User: A cysteine sits in a strand at this site on the bacterial UPF0102 protein GYA72_05370. How does a nanobody fit around it?

Target: MENKSKILTGKKGEKIAIEYLKKNGYHIKEINFRCPLGELDIVAREKKTIVFVEVKTRYSIKSGYPEQSVNFRKQRKLSQLAQWYMQKNKITEQSARFDVVAITLDKQCVDIKLIKNAFDFID

Starting nanobody: DVQLVESGGGLVQPGGSLRLSCAASGRTDSIGAMGWFRQAPGKAREFVVAIVFDEILNDAVSLEGRFTISRDNAKNTVYLQINSLRPEDTAVYYCASLGGGTYTPETMRERADYWGQGTLVTVSS

In silico complex, binder last:
């Protein structure tokens, strides 16, 4: 039950994030990009900036809102993935950043927070 | 600026069904949620149901599955299907829209950005 709910919540959260980003002027480039280093949730562009977006979803307002911060280990992994993505696609001069979309879903609540520049690249 | 136009109201017999429409026009890219309220004569405006992207926002206490919301994104239109109509469903039904990022029955009621003019549903006795 709980594992099935988390999987469904993750897919719902990603879908909501994509639509929310589009409405906020983002152009989606990749969804669930995979490579040997791992997976990027969403790769988008806002104006001339490439944006790597991490989606965090919590299913129930009683459990509180999802943790909006990304821990250091995850930040390091996402930095490596983003650099791999940019190298593969020959992106050398474009500005890049990390955003987080934090989503709470409940029968009586849909809460979406977009945190721009959530963390810096880690060497 | 957004305009919301409701349609589909009318006179129906108990047990019947109606489908209401709310068409949004103008700067619809600012809309996060669209939903329905109703107001019976002499009563406060009551939340019915809303849709936020593809998520349905319910008030589980009041409607027991007789009211179903759906959306046609290509037309910027939401629909309210009302089944098993009862005399107490008689009301003016209003469409509302809300932008931003926090959507609850309370935020819809208190902070909706735009309201339609309403469409009357009358269920005969």
């Amino acid at each position: 039950m709980e594992n099935k709910s988390k999987i469904l919540t993750g897919k719902k959260g990603e879908k909501i994030a994509i639509e929310y980003l589009k409405k906020n002027g983002y152009h989606i480039k990749e969804i669930n990009f995979r490579c040997p280093l791992g997976e990027l949730d969403i790769v988008a562009r806002e104006k001339k900036t490439i944006v790597f977006v991490e989606v965090k979803t919590r299913y129930s307002i009683k459990s509180g809102y999802p943790e909006q911060s990304v821990n250091f280990r995850k930040q390091r992994k996402l930095s490596q993935l983003a650099q791999w993505y940019m190298q593969k696609n020959k992106i050398t001069e474009q500005s890049a950043r990390f955003d987080v979309v934090a989503i709470t879903l409940d029968k009586q609540c849909v809460d979406i927070k977009l945190i721009k520049n959530a963390f810096d690249f880690i060497d | 600026d957004v305009q919301l136009v409701e349609s589909g109201g009318g006179l129906v017999q108990p047990g019947g069904s109606l489908r209401l429409s709310c068409a949004a026009s103008g700067r619809t890219d600012s809309i996060g949620a669209m939903g329905w309220f109703r107001q019976a004569p002499g009563k406060a405006r009551e939340f019915v149901v809303a849709i936020v992207f593809d998520e349905i926002l319910n008030d589980a206490v009041s409607l027991e599955g007789r009211f179903t919301i759906s959306r046609d994104n290509a037309k910027n239109t939401v629909y309210l299907q009302i089944n098993s109509l009862r005399p107490e469903d008689t009301a003016v039904y209003y469409c509302a829209s809300l932008g931003g990022g926090t959507y609850t029955p309370e935020t819809m009621r208190e902070r909706a950005d735009y309201w339609g003019q309403g469409t009357l549903v009358t269920v005969s006795s």

Expert: Every structure and outcome here is a computer's prediction, with no experiment behind it. Numbering is sequential along each chain.

The nanobody's CDR3 pairs backbones with the target's strand at Val110 and Ile112, beside that cysteine, Cys109. CDR2 reaches the helical face spanning Lys12 to Lys23. Each step mutates the baseline, the best design so far.

User: What does D54S/G101E/Y103K do?

Expert: It is far inferior by the score, with no reliable pose. It removes CDR2 Asp54's salt bridge to the target's Lys15 and puts charges at two strand-pairing CDR3 positions. Their effects cannot be separated.

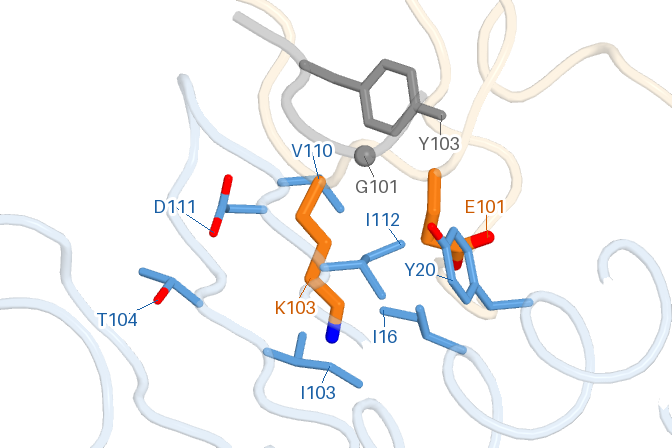
Y103K and G101E overlaid on the earlier pose near target Val110 and Ile112, with old side chains gray, new ones orange and target residues blue, as in all close-ups. These views use one predicted model apiece and draw its polar contacts as dashes; only those that persist from model to model count as bonds in the text.

User: And D54Y/L57S/T102W?

Expert: Also far inferior, with no dependable placement. The mutations replace that same salt-bridging aspartate, CDR2 Leu57 against the target's Gln108 and Cys109, and CDR3 Thr102, which hydrogen-bonds to the target's Asp111.

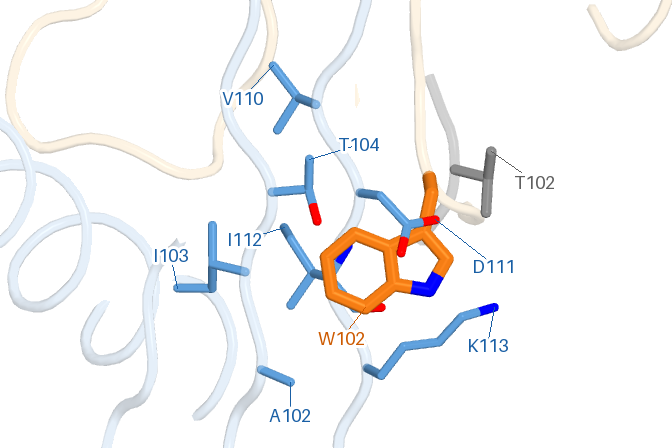
T102W overlaid on the earlier pose near target Asp111 and Lys113.

User: What about T102V/T104S in CDR3?

Expert: By the score it is inferior, and its pose is uncertain. Valine lacks the hydroxyl that bonds to the target's Asp111, and serine lacks a methyl group where Thr104 rests on the target's Cys109. Either could matter.

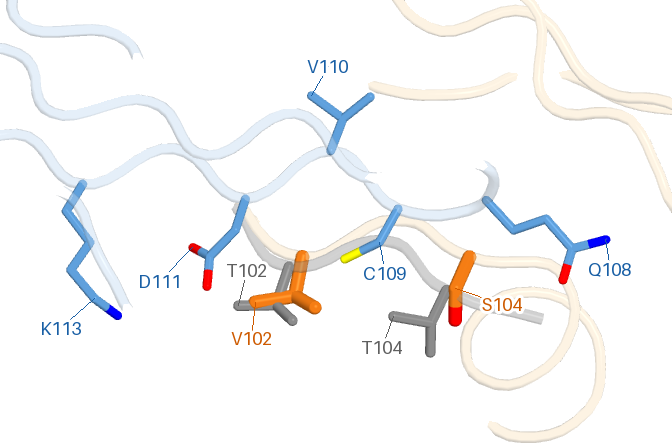
T102V and T104S near target Cys109 and Asp111.

User: How does E55H/L57I/P105A fare?

Expert: It is superior and becomes the baseline. In CDR2, Glu55 only rests against the target's Lys12, whereas His55 hydrogen-bonds to it and to Asp106's backbone, and nestles against Leu105 and Val110. Ile57 trades the target's Cys109 for Val110, Ala105 grazes Gln108 as proline does, and Phe53 loses Ile112. Histidine's mix of polar and flat surfaces plausibly helps, though it is not isolated here.

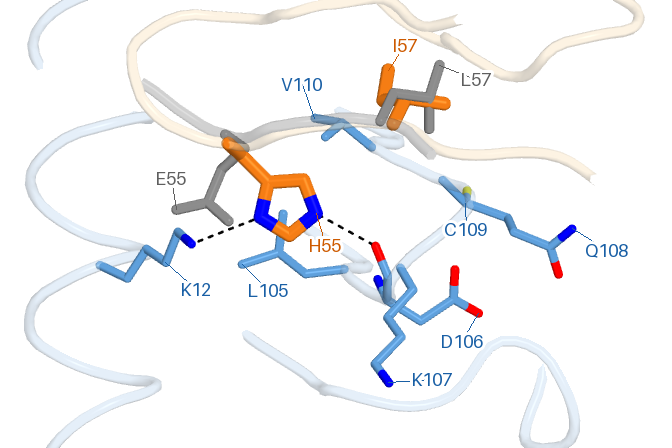
E55H and L57I near target Lys12, Leu105, Asp106 and Val110.

User: What happens with T104R?

Expert: It scores as inferior. Arginine exchanges contact with the target's Cys109 for a salt bridge to Asp111. Despite some neighboring gains, the binder's Ile31 and His55 lose hydrogen bonds to Lys23 and Lys12, so the bridge may cost fit elsewhere.

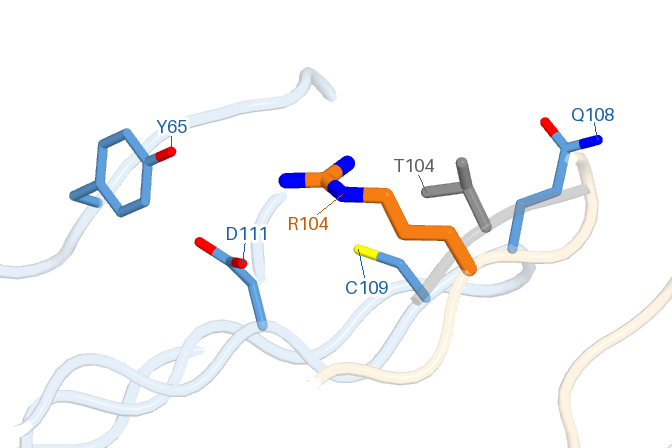
T104R near target Cys109 and Asp111.

User: And T102F?

Expert: This one is superior by the score and is carried forward. Phenylalanine gives up the hydrogen bond to the target's Asp111 but lies against both Asp111 and Cys109. Broader coverage of the strand apparently outweighs that bond.

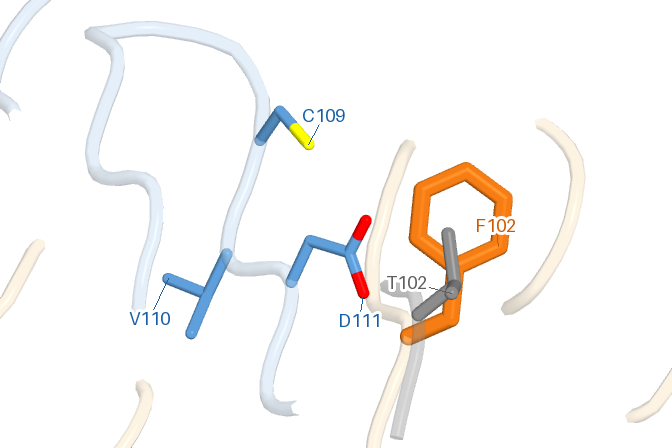
T102F near target Cys109 and Asp111.

User: What does H55D do?

Expert: The result is far inferior, without a trustworthy pose. Short, charged aspartate probably cannot replace the ring against the target's Leu105 and Val110, and may be repelled by Asp106. This lone mutation shows that position 55 matters.

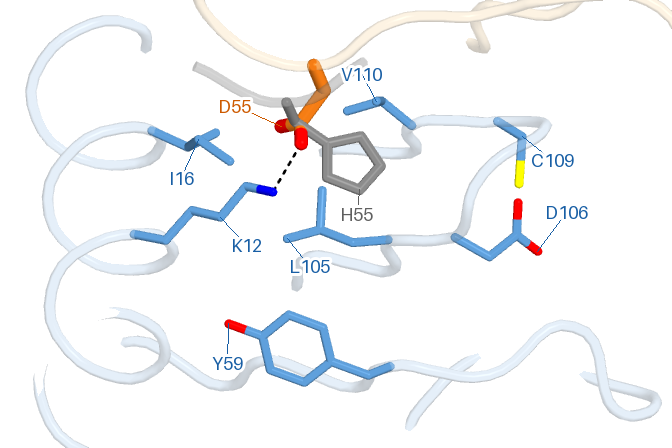
H55D near target Lys12, Leu105, Asp106 and Val110.

User: How about F53Y/H55E?

Expert: It too is far inferior, and no clear pose emerges. Tyrosine adds a hydroxyl where CDR2 Phe53 meets the target's Ile16, Glu19 and Lys23, while glutamate removes histidine's ring. The starting design docks with Glu55, so glutamate alone may not explain this.

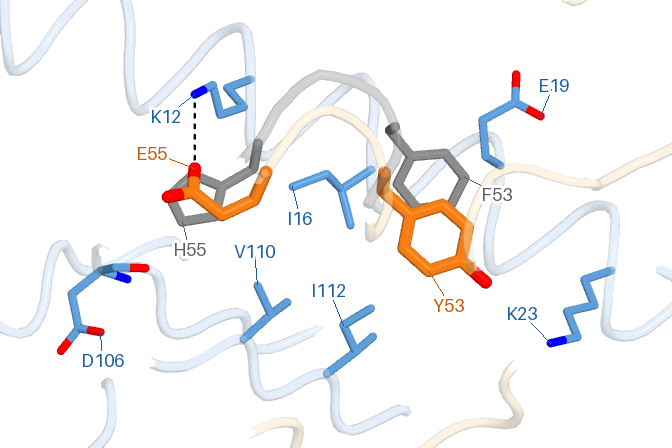
F53Y and H55E near target Lys12, Ile16 and Glu19.

User: And I31E/T104Q?

Expert: The score marks it inferior. CDR1 Ile31's backbone bond to the target's Lys23 goes, and Glu31 sits near the like-charged Glu19. Gln104 leaves the target's Cys109 and just brushes Gln108. The binder's Asn58 also loses its backbone bond to Lys107, and gains elsewhere evidently don't compensate.

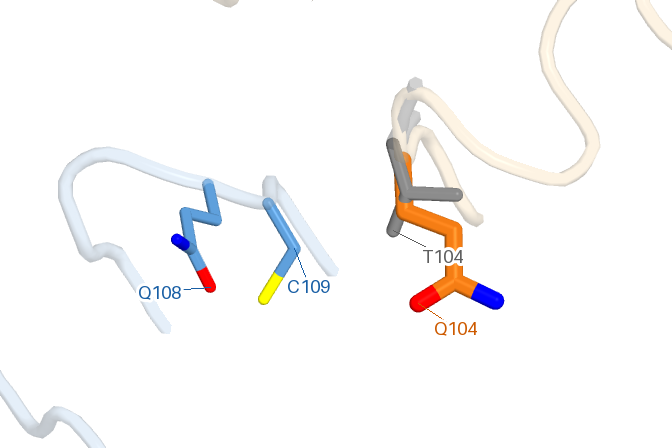
T104Q near target Gln108 and Cys109.

User: What comes of Y103K/A105S in CDR3?

Expert: A far inferior design that cannot be placed reliably. Ala105 has little contact to lose, while Tyr103 lies against the target's Val110. Replacing that ring with a charged chain is the likelier cause.

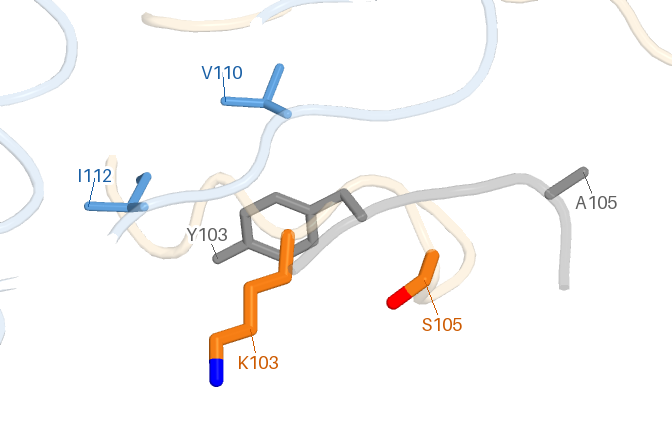
Y103K and A105S near target Val110 and Ile112.

User: What about H55V/T104S?

Expert: It is far inferior by the score. Val55 keeps only the target's Val110, losing both hydrogen bonds and the contacts with Lys12 and Leu105. Ile57 slips off Val110 too. Ser104 still touches Cys109, which points toward position 55.

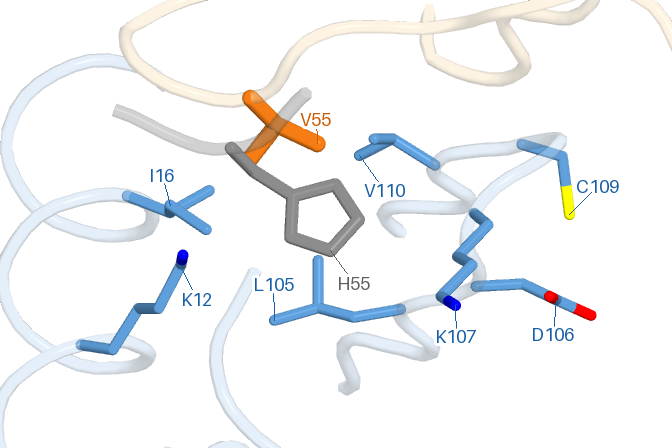
H55V near target Lys12, Leu105 and Val110.

User: And D29Y/H55F/Y103H?

Expert: Far inferior again, with an unresolved pose. CDR1 Asp29 only grazes the target's Lys23. Phe55 cannot make histidine's side-chain hydrogen bonds, and His103 offers the target's Val110 a smaller, more polar ring. No single cause stands out.

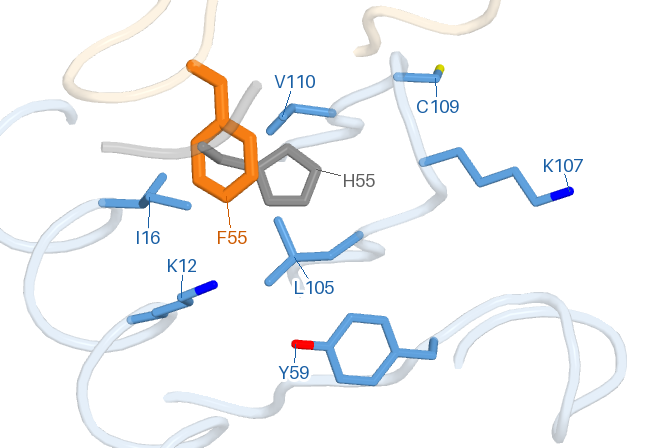
H55F near target Lys12, Leu105 and Val110.

User: How does F53V/Y103F do?

Expert: By the score it is superior, so it becomes the baseline. Val53 stays against the target's Ile16 and Glu19, swapping Lys23 for Lys15. Phe103 keeps tyrosine's backbone bond and contact with Val110, so the hydroxyl looks dispensable. His55 now also reaches the target's Tyr59, though it no longer engages Lys12. Neither mutation can take sole credit.

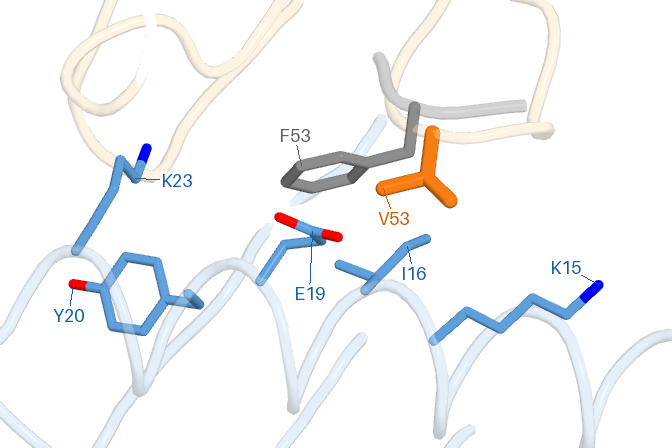
F53V near target Lys15, Ile16 and Glu19.

User: What about D54S/F103G?

Expert: That pair is far inferior and yields no credible pose. Serine drops the charge that pairs with the target's Lys15. Glycine removes the ring against Val110 and may loosen the strand pairing.

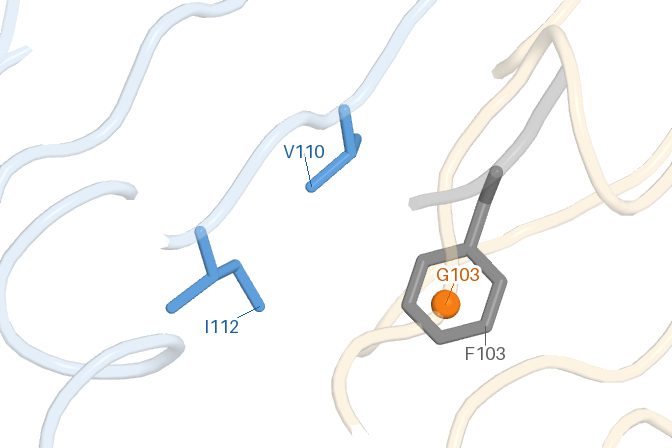
F103G overlaid on the earlier pose near target Val110 and Ile112.

User: And H55D/F102R/F103Y?

Expert: The score rates it far inferior, and its placement is uncertain. Tyr103 appears in earlier baselines, whereas Asp55 disrupts the pose even alone. Arg102 also removes the ring covering the target's Cys109 and Asp111, at an unknown cost.

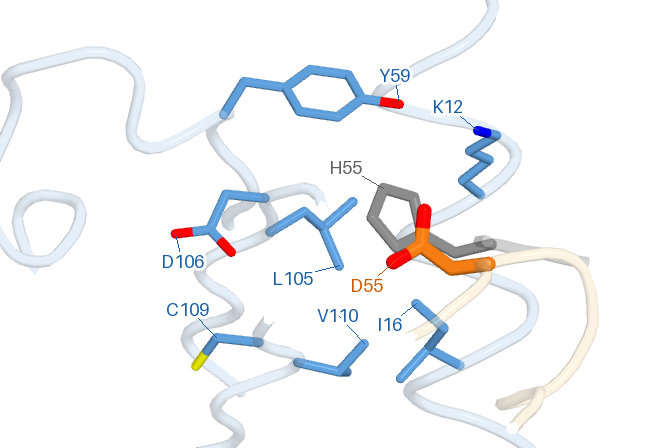
H55D near target Tyr59, Leu105 and Asp106.

User: What does F102W/F103A/T104R do?

Expert: It comes out far inferior. Trp102 only skims the strand, Ala103 keeps its backbone bond but loses side-chain contact with the target's Val110, and Gly101 loses its bond to Ile112. Arg104 touches Cys109 and bridges to Asp111, which seemingly cannot offset the looser fit.

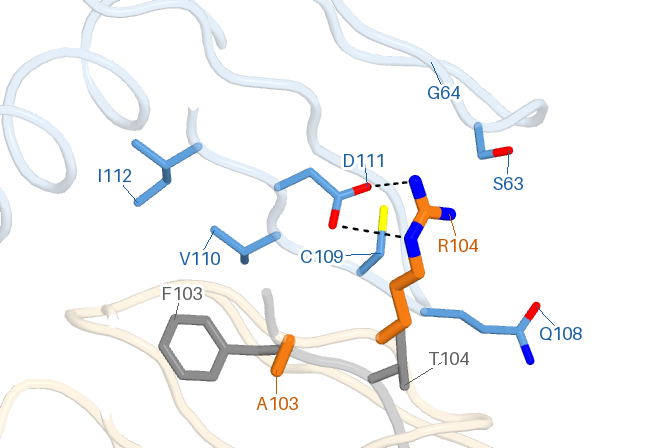
F103A and T104R near target Cys109, Val110 and Asp111.

User: How about G101N/F102I?

Expert: It is about level with the baseline, which stays. Asn101 keeps the backbone pairing with the target's Ile112, adds another hydrogen bond there, and contacts Ile112 and Tyr20. Ile102 leaves Cys109 and hardly reaches Asp111. Gain and loss may cancel.

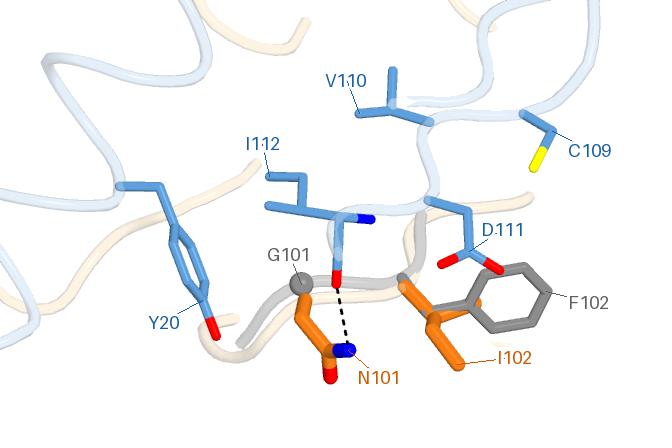
G101N and F102I near target Tyr20, Asp111 and Ile112.

User: And G32Y/H55G/I56A?

Expert: This is far inferior by the score, with no settled pose. CDR1 Gly32 and CDR2 Ile56 have only glancing contacts, while Gly55 removes the side chain spanning the target's Tyr59, Leu105, Asp106 and Val110. That loss is the likeliest cause, though tyrosine's bulk could contribute.

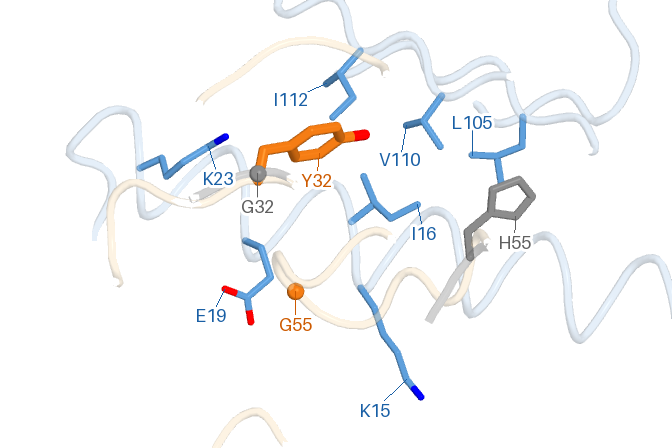
H55G and G32Y overlaid on the earlier pose near target Lys23, Leu105 and Val110.

User: Which design is best overall?

Expert: The one carrying F53V/E55H/L57I/T102F/Y103F/P105A. It is far superior to the start by the score, with a confidently predicted interface.

Final nanobody: DVQLVESGGGLVQPGGSLRLSCAASGRTDSIGAMGWFRQAPGKAREFVVAIVVDHIINDAVSLEGRFTISRDNAKNTVYLQINSLRPEDTAVYYCASLGGGFFTAETMRERADYWGQGTLVTVSS

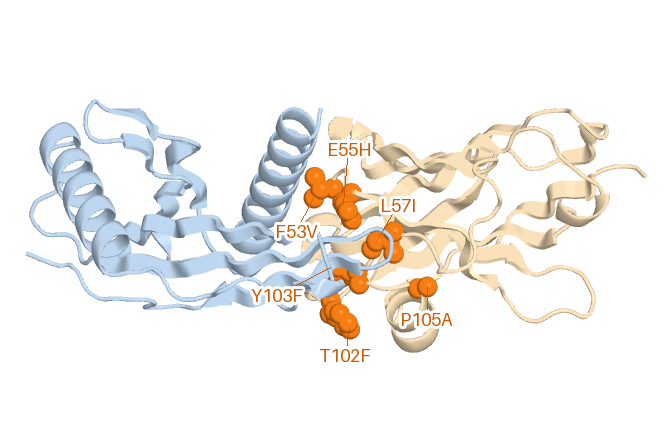
The final complex, with the target pale blue, the binder pale orange and side chains that differ from the start as orange spheres.

User: So what does this target want from a binder?

Expert: The predictions favor backbone pairing from binder positions 101 and 103 to the target's Ile112 and Val110, and from Asn58 to Lys107. Along that strand they favor phenylalanine at 102 over Cys109 and Asp111, phenylalanine or tyrosine at 103 against Val110, and a compact threonine at 104 beside Cys109.

In CDR2 they favor histidine at 55, which combines nonpolar contact with a hydrogen bond to Asp106's backbone. Nonpolar side chains at 52 and 57 meet Val110, and valine at 53 fits against Ile16. Asp54 pairs with Lys15 and looks worth keeping, though it is never changed alone.

They disfavor aspartate at 55 and arginine at 104 most directly. Combined mutations also caution against other replacements of His55, small or charged residues at 103, tryptophan at 102, and an acid near the target's Glu19.